Scientist: What is the target?

Colleague: Thioredoxin from Rikenellaceae, possibly one domain of it. The site combines loops with short stretches of helix.

Scientist: The target sequence is: MNNFKQTISRTTPTLVDFYATWCGPCRTMHPILDRLAETLGSRVTILRYDIDDPQNAELVAEHSVRSVPTLVLYRAGRVAWRGSGVVSADHLADIIARIEKER

The starting binder, an 88-residue minibinder, is: DDPNYDAEKEHMAIRILASEFVLKAKKGALSKEDYELAYKLFKRKKKRVKRRLKNPNLSPENREVLESMYKYLKKVLKILKKKIKEFD

How do they meet?

Colleague: Binder helices 1 and 3 face target W22, I51, D52 and the stretch from P54 to S67. All structures and binding outcomes here are computer predictions, not measurements.

Scientist: In the opening round, I say that mutating the binder with I16M, S19Q and I79V would impair predicted recognition. True?

Colleague: True, severely. Originally, I16 and S19 in helix 1 touch target R66 and A61, and I79 in helix 3 touches target P54. The variant has no reliable pose, so contacts can't identify a culprit.

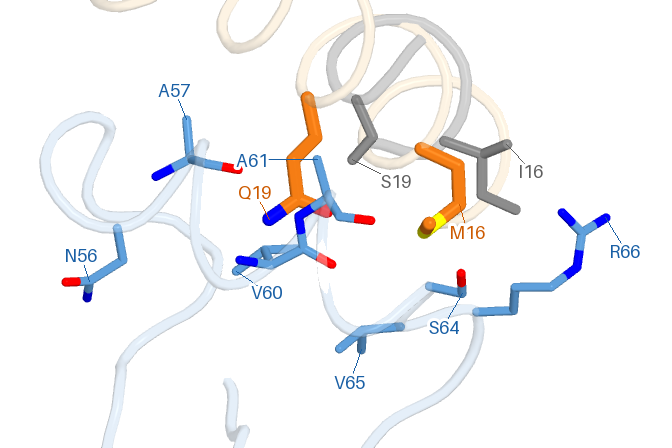
S19Q and I16M overlaid on the earlier pose near target A61 and R66, with old side chains gray, new ones orange and target residues blue. Each close-up shows one of several predicted models, with close polar atoms joined by dashes; only those that persist from model to model count as bonds in the text.

Scientist: Is R15N with I16M a stronger or weaker predicted binder than the start?

Colleague: Much stronger, and it becomes the working design. In helix 1, N15 keeps arginine's packing and backbone hydrogen bond with target I51, while a hydrogen bond replaces the salt bridge to target D52. M16 still lies against target R66. Binder M12 and S19 gain contacts, though V22 and K26 lose some. The shorter asparagine may let the helix settle better, but the mutations share the credit.

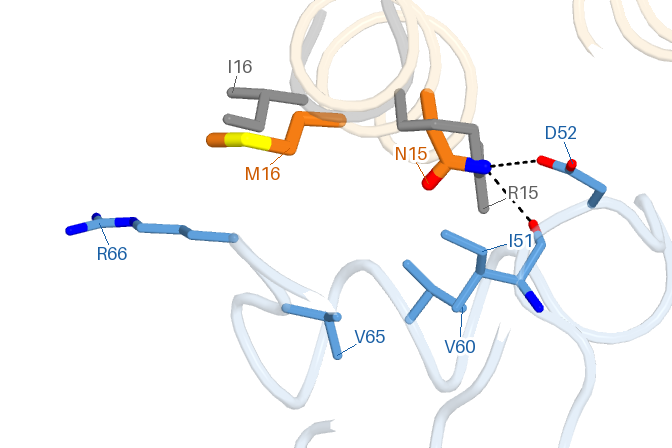
R15N and I16M beside target I51, D52 and R66.

Scientist: Would ordering L23Y with Y72L give me a better predicted binder?

Colleague: No, a far worse one. Y23 keeps leucine's contacts with target E58 and A61 and adds E62, while L72 in helix 3 still meets target D52. Losing tyrosine's ring and hydroxyl there might matter, but the contacts don't explain the drop.

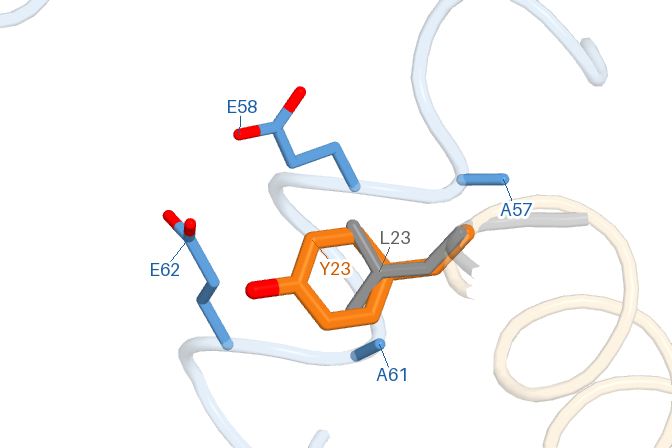
L23Y beside target E58, A61 and E62.

Scientist: Tell me what A13R, L23R and K24M do to modelled affinity.

Colleague: They lower it sharply. R23 keeps target A61 but loses E58. Binder positions 13 and 24 have no steady target contact before or after, so any harm from them is probably indirect, through the binder's fold.

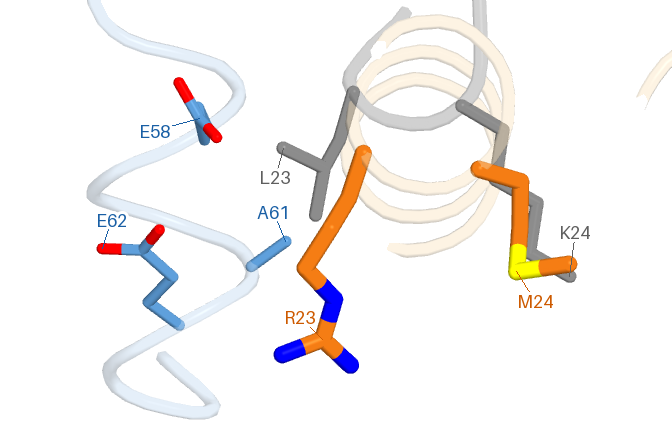
L23R and K24M near target E58, A61 and E62.

Scientist: Claim: the E8K, K26V, S68L variant and the working design are predicted to bind about equally. True or false?

Colleague: False; the variant does far worse. Positions 8 and 68 still touch target W22, and V26 newly reaches target E58. But leucine can't make serine's hydrogen bond to target D52, and binder E64 loses its salt bridge with target R27. Those polar losses may outweigh the added packing.

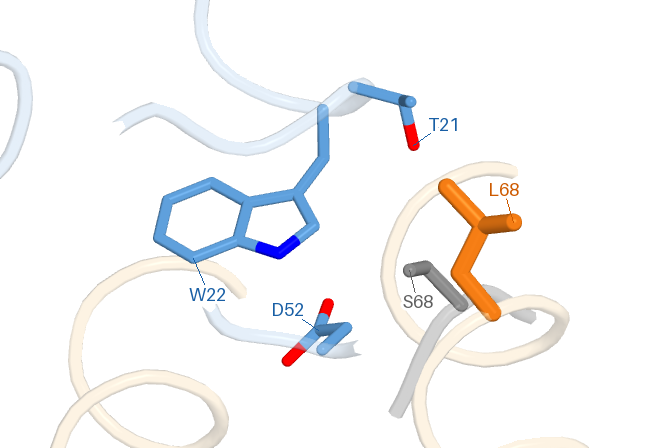
S68L beside target W22 and D52.

Scientist: S19E with Y72I would impair predicted recognition. True?

Colleague: True, greatly, and no dependable pose emerges. S19 sits against target A57, V60 and A61, a nonpolar patch that could be costly for a charged glutamate. Y72's contact with target D52 is also at stake, so the blame is unresolved.

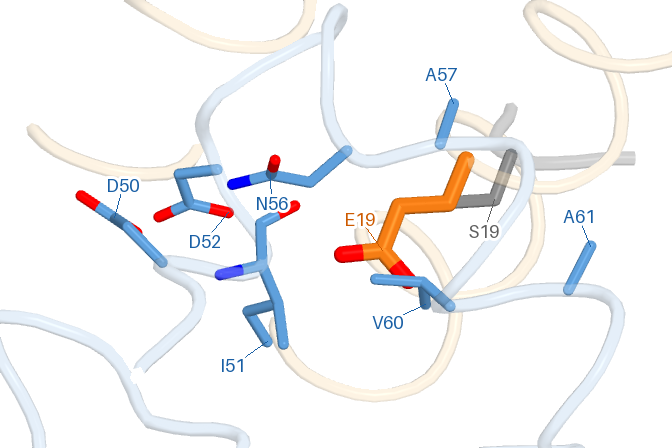
S19E overlaid on the earlier pose near target A57, V60 and A61.

Scientist: And E20D with Y72R: stronger or weaker in the prediction?

Colleague: Far weaker. Binder E20 only grazes target A61, while Y72 rests on target D52. Arginine might seem a natural partner for that aspartate, but the model can't place this variant with confidence, so there is no evidence of a salt bridge.

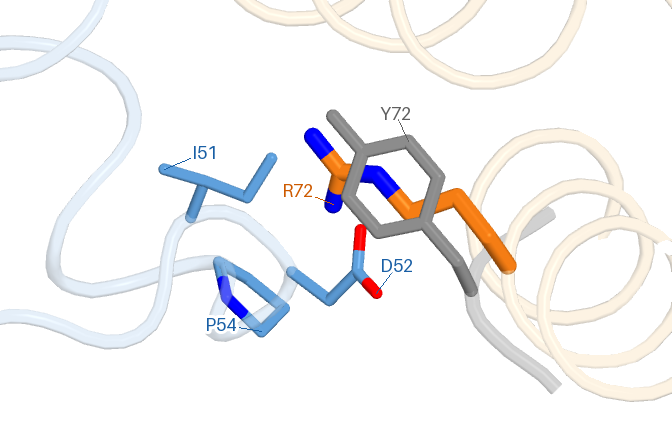
Y72R near target I51, D52 and P54.

Scientist: Should I expect a better binder from E20V, V22T and L23I?

Colleague: No, a much worse one. Position 20 still brushes target A61 and position 22 keeps A57, but I23 loses E58. Binder M12 and S19 also lose target V65 and V60. All the new residues branch at the beta carbon, which helices tolerate poorly, so helix 1 may sit less well.

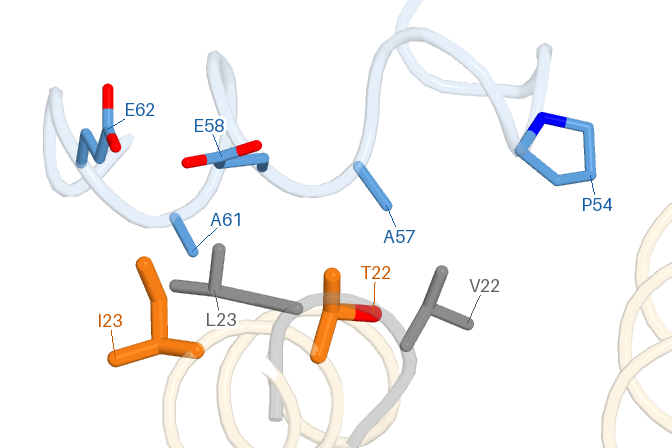
L23I and V22T beside target A57, E58 and A61.

Scientist: What do L17R, S19Q and L23R do to computed affinity?

Colleague: They raise it, giving a new working design. Q19 trades target A57 for V65 and hydrogen-bonds to its backbone. R23 gives up target E58 but hydrogen-bonds to the backbone of A61. Binder V22 regains target E58 and A61, and K26 its salt bridge with E62. Position 17 has no steady target contact either way.

These long polar side chains seem suited to reaching exposed backbone. Yet S19Q and L23R each appeared in a losing combination, so their company matters.

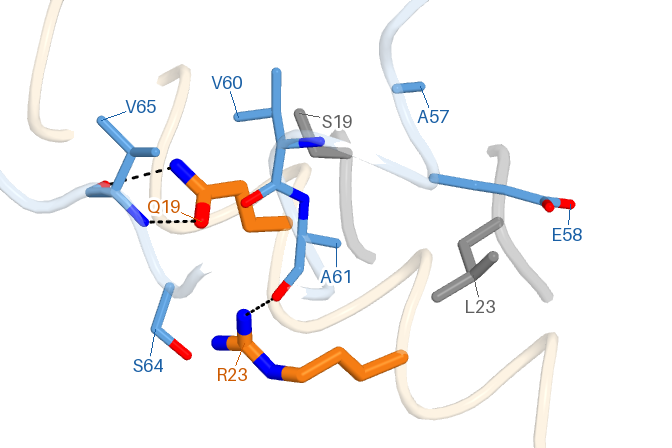
S19Q and L23R beside target V60, A61 and V65.

Scientist: With M16V, Q19A and E61H, predicted binding stays about equal. True or false?

Colleague: False; it gets worse. V16 barely reaches target R66, where methionine packed. A19 touches target A57, V60 and A61 but loses the hydrogen bond to V65. Binder position 61, previously without steady contact, grazes target W22. Despite gains elsewhere, shortening 16 and 19 plausibly loosens the hold on the target's V65–R66 loop.

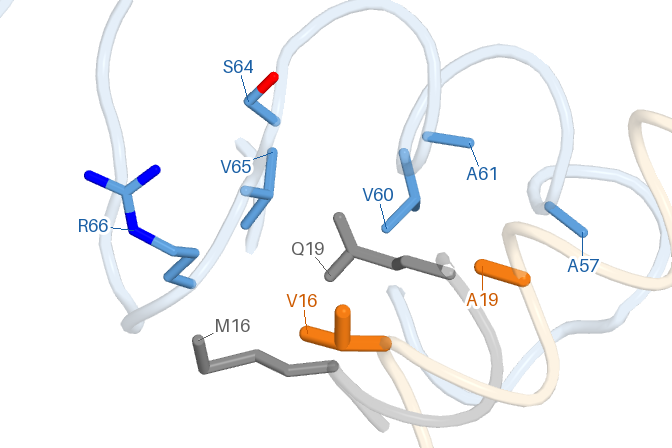
Q19A and M16V near target A61, V65 and R66.

Scientist: H11N, M12F and Y72F would impair recognition in the model. True?

Colleague: True, substantially. N11 still touches target W22 but lacks histidine's hydrogen bonds to W22 and D52. F12 keeps methionine's contacts with target I51 and V65 through V68 and adds W22; F72 stays on D52. Binder N15, R23 and S68 lose packing. The missing hydrogen bonds or the bulkier ring could be responsible.

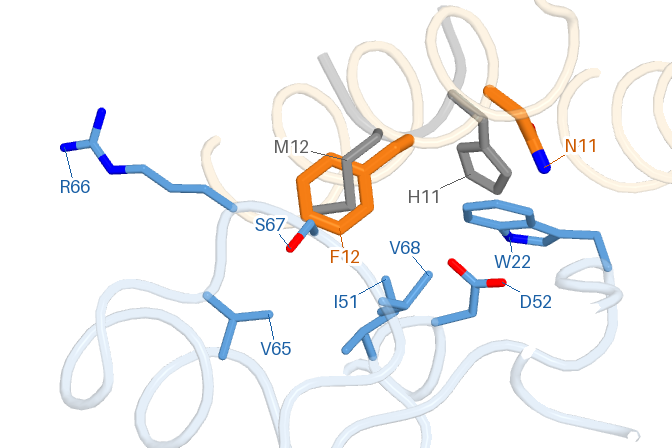
M12F and H11N beside target W22, I51, D52 and V68.

Scientist: Which better describes A13L with K24M, a stronger or a weaker predicted binder?

Colleague: A weaker one. Neither helix 1 position steadily touches the target, before or after, so contacts offer no explanation.

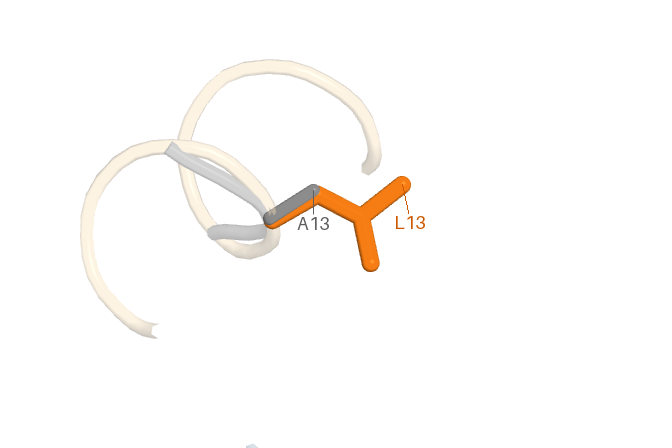
A13L, with no target residue close enough to be drawn.

Scientist: Would E8T, M12E and Q19I buy me better predicted binding?

Colleague: No, far worse, without a credible pose. In the working design, E8 touches target W22, M12 nestles between target I51 and the V65–V68 loop, and Q19 bonds to that loop's backbone. Glutamate would put charge among greasy side chains, and isoleucine can't supply glutamine's hydrogen bond; either could hurt.

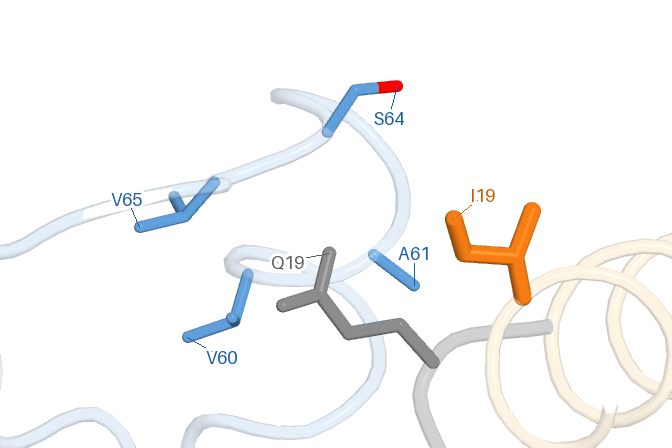
Q19I overlaid on the earlier pose near target V60, A61 and V65.

Scientist: Tell me how H11F, N15V and M16D change predicted affinity.

Colleague: It falls steeply. F11 contacts target W22 and D52 without histidine's hydrogen bonds. V15 only skims target I51 and V60, losing asparagine's bonds to I51 and D52. D16 forms a salt bridge with target R66, which apparently can't compensate.

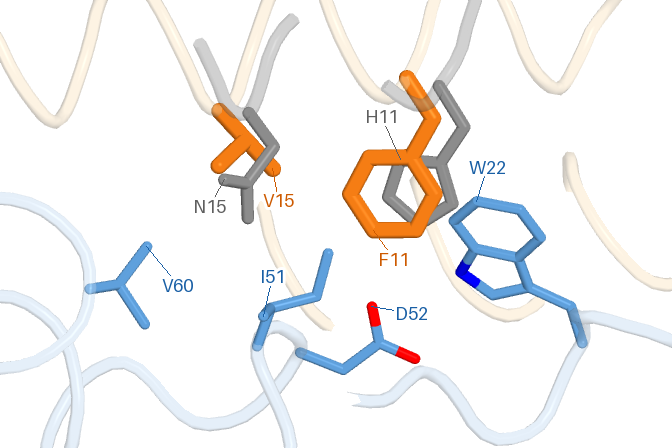
H11F and N15V near target W22, I51 and D52.

Scientist: Claim: M16E, R23F and V65I leave modelled binding about the same.

Colleague: False; it is far worse, and the pose shifts. E16 swaps packing on target R66 for a salt bridge. F23 leaves target A61 for E58, and binder I65 in helix 3 stays on target W22. Positions 19 and 23 both lose their hydrogen bonds to the target backbone, which may be what held helix 1 in register.

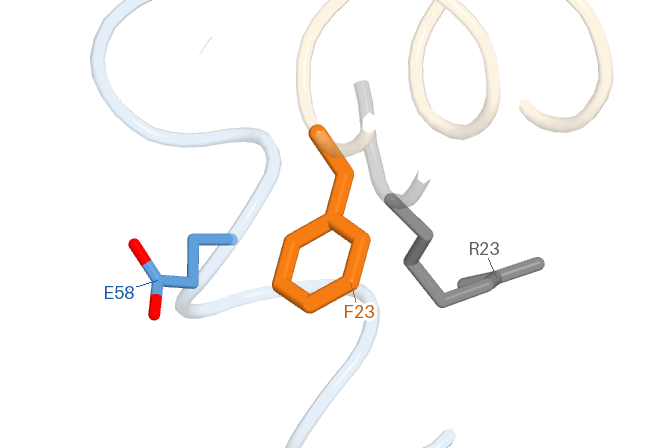
R23F beside target E58, with the old binder overlaid on the new pose.

Scientist: M12F, L41F and I79V would impair predicted recognition. True?

Colleague: True, badly. F12 gains target W22 but loses V65, and the shorter V79 lets go of target P54. Position 41, in helix 2, stays off the interface. Binder N15 loses target I51, and H11 its hydrogen bond to W22. Both M12F variants disturb these neighbors, suggesting crowding, though neither isolates it.

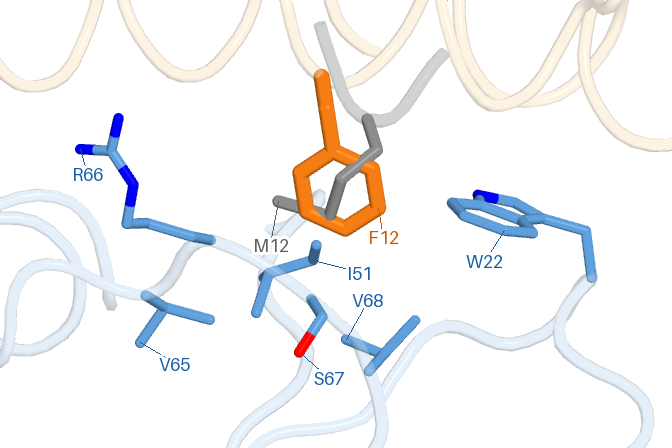
M12F among target W22, I51 and V65 through V68.

Scientist: Is M12Y, N15H, M16V predicted to be stronger or weaker?

Colleague: Weaker. Y12 gains target W22 and a hydrogen bond to the backbone of V68, but loses I51 and V65. H15 keeps its bond to target D52 but not to the I51 backbone, and V16 scarcely touches target R66. The new contacts seem not to repay those lost.

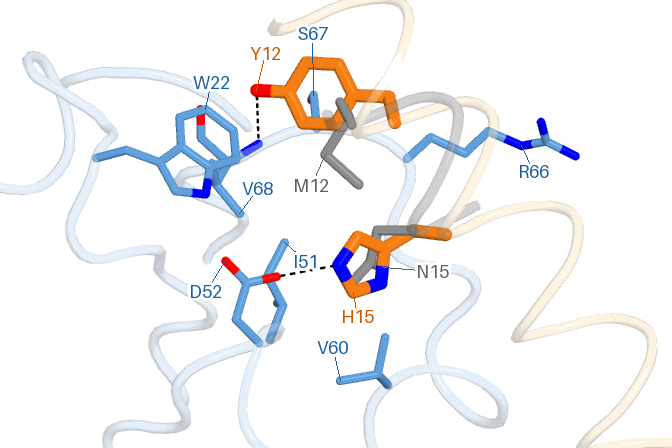
M12Y and N15H near target W22, I51, D52 and V68.

Scientist: Would ordering V22A with Y72H get me a better predicted binder?

Colleague: No, a far worse one, with no trustworthy pose. Binder V22 covers target A57, E58 and A61, and Y72 meets target D52. Both replacements are smaller, so lost packing is plausible but unconfirmed.

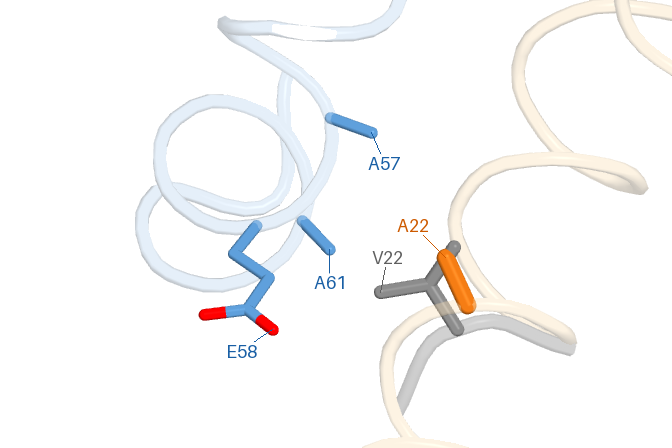
V22A overlaid on the earlier pose near target A57, E58 and A61.

Scientist: Which design comes out best overall?

Colleague: The one carrying R15N, I16M, L17R, S19Q and L23R, confidently modelled and predicted to bind far better than the start: DDPNYDAEKEHMAINMRAQEFVRKAKKGALSKEDYELAYKLFKRKKKRVKRRLKNPNLSPENREVLESMYKYLKKVLKILKKKIKEFD

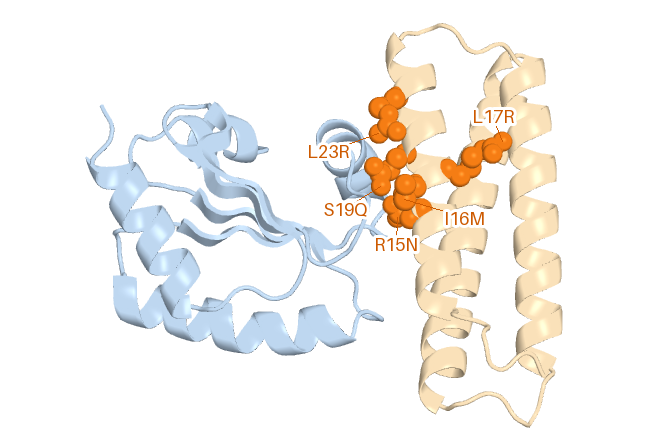
The final complex, with the target pale blue, the binder pale orange and side chains that differ from the start as orange spheres.

Scientist: So what does this target want from a binder?

Colleague: The predictions favor helix 1 carrying the interface with flexible packing and well-placed hydrogen bonds. That means methionines at binder positions 12 and 16 against the target's V65–V68 loop, H11 bonding to target W22 and D52, and a compact N15 bonding to target I51 and D52. Long polar Q19 and R23 reach the backbone of target V65 and A61, with binder V22 packing alongside and K26 pairing with target E62. From helix 3, binder V65 and S68 meet target W22, E64 pairs with R27, Y72 rests on D52, and K75 and I79 cover P54.

They disfavor rings or charge at binder position 12, valine or acids at 16, nonpolar replacements for the hydrogen-bonding residues, and any tested replacement of Y72. Since every round combines mutations, these are patterns rather than verdicts on single residues.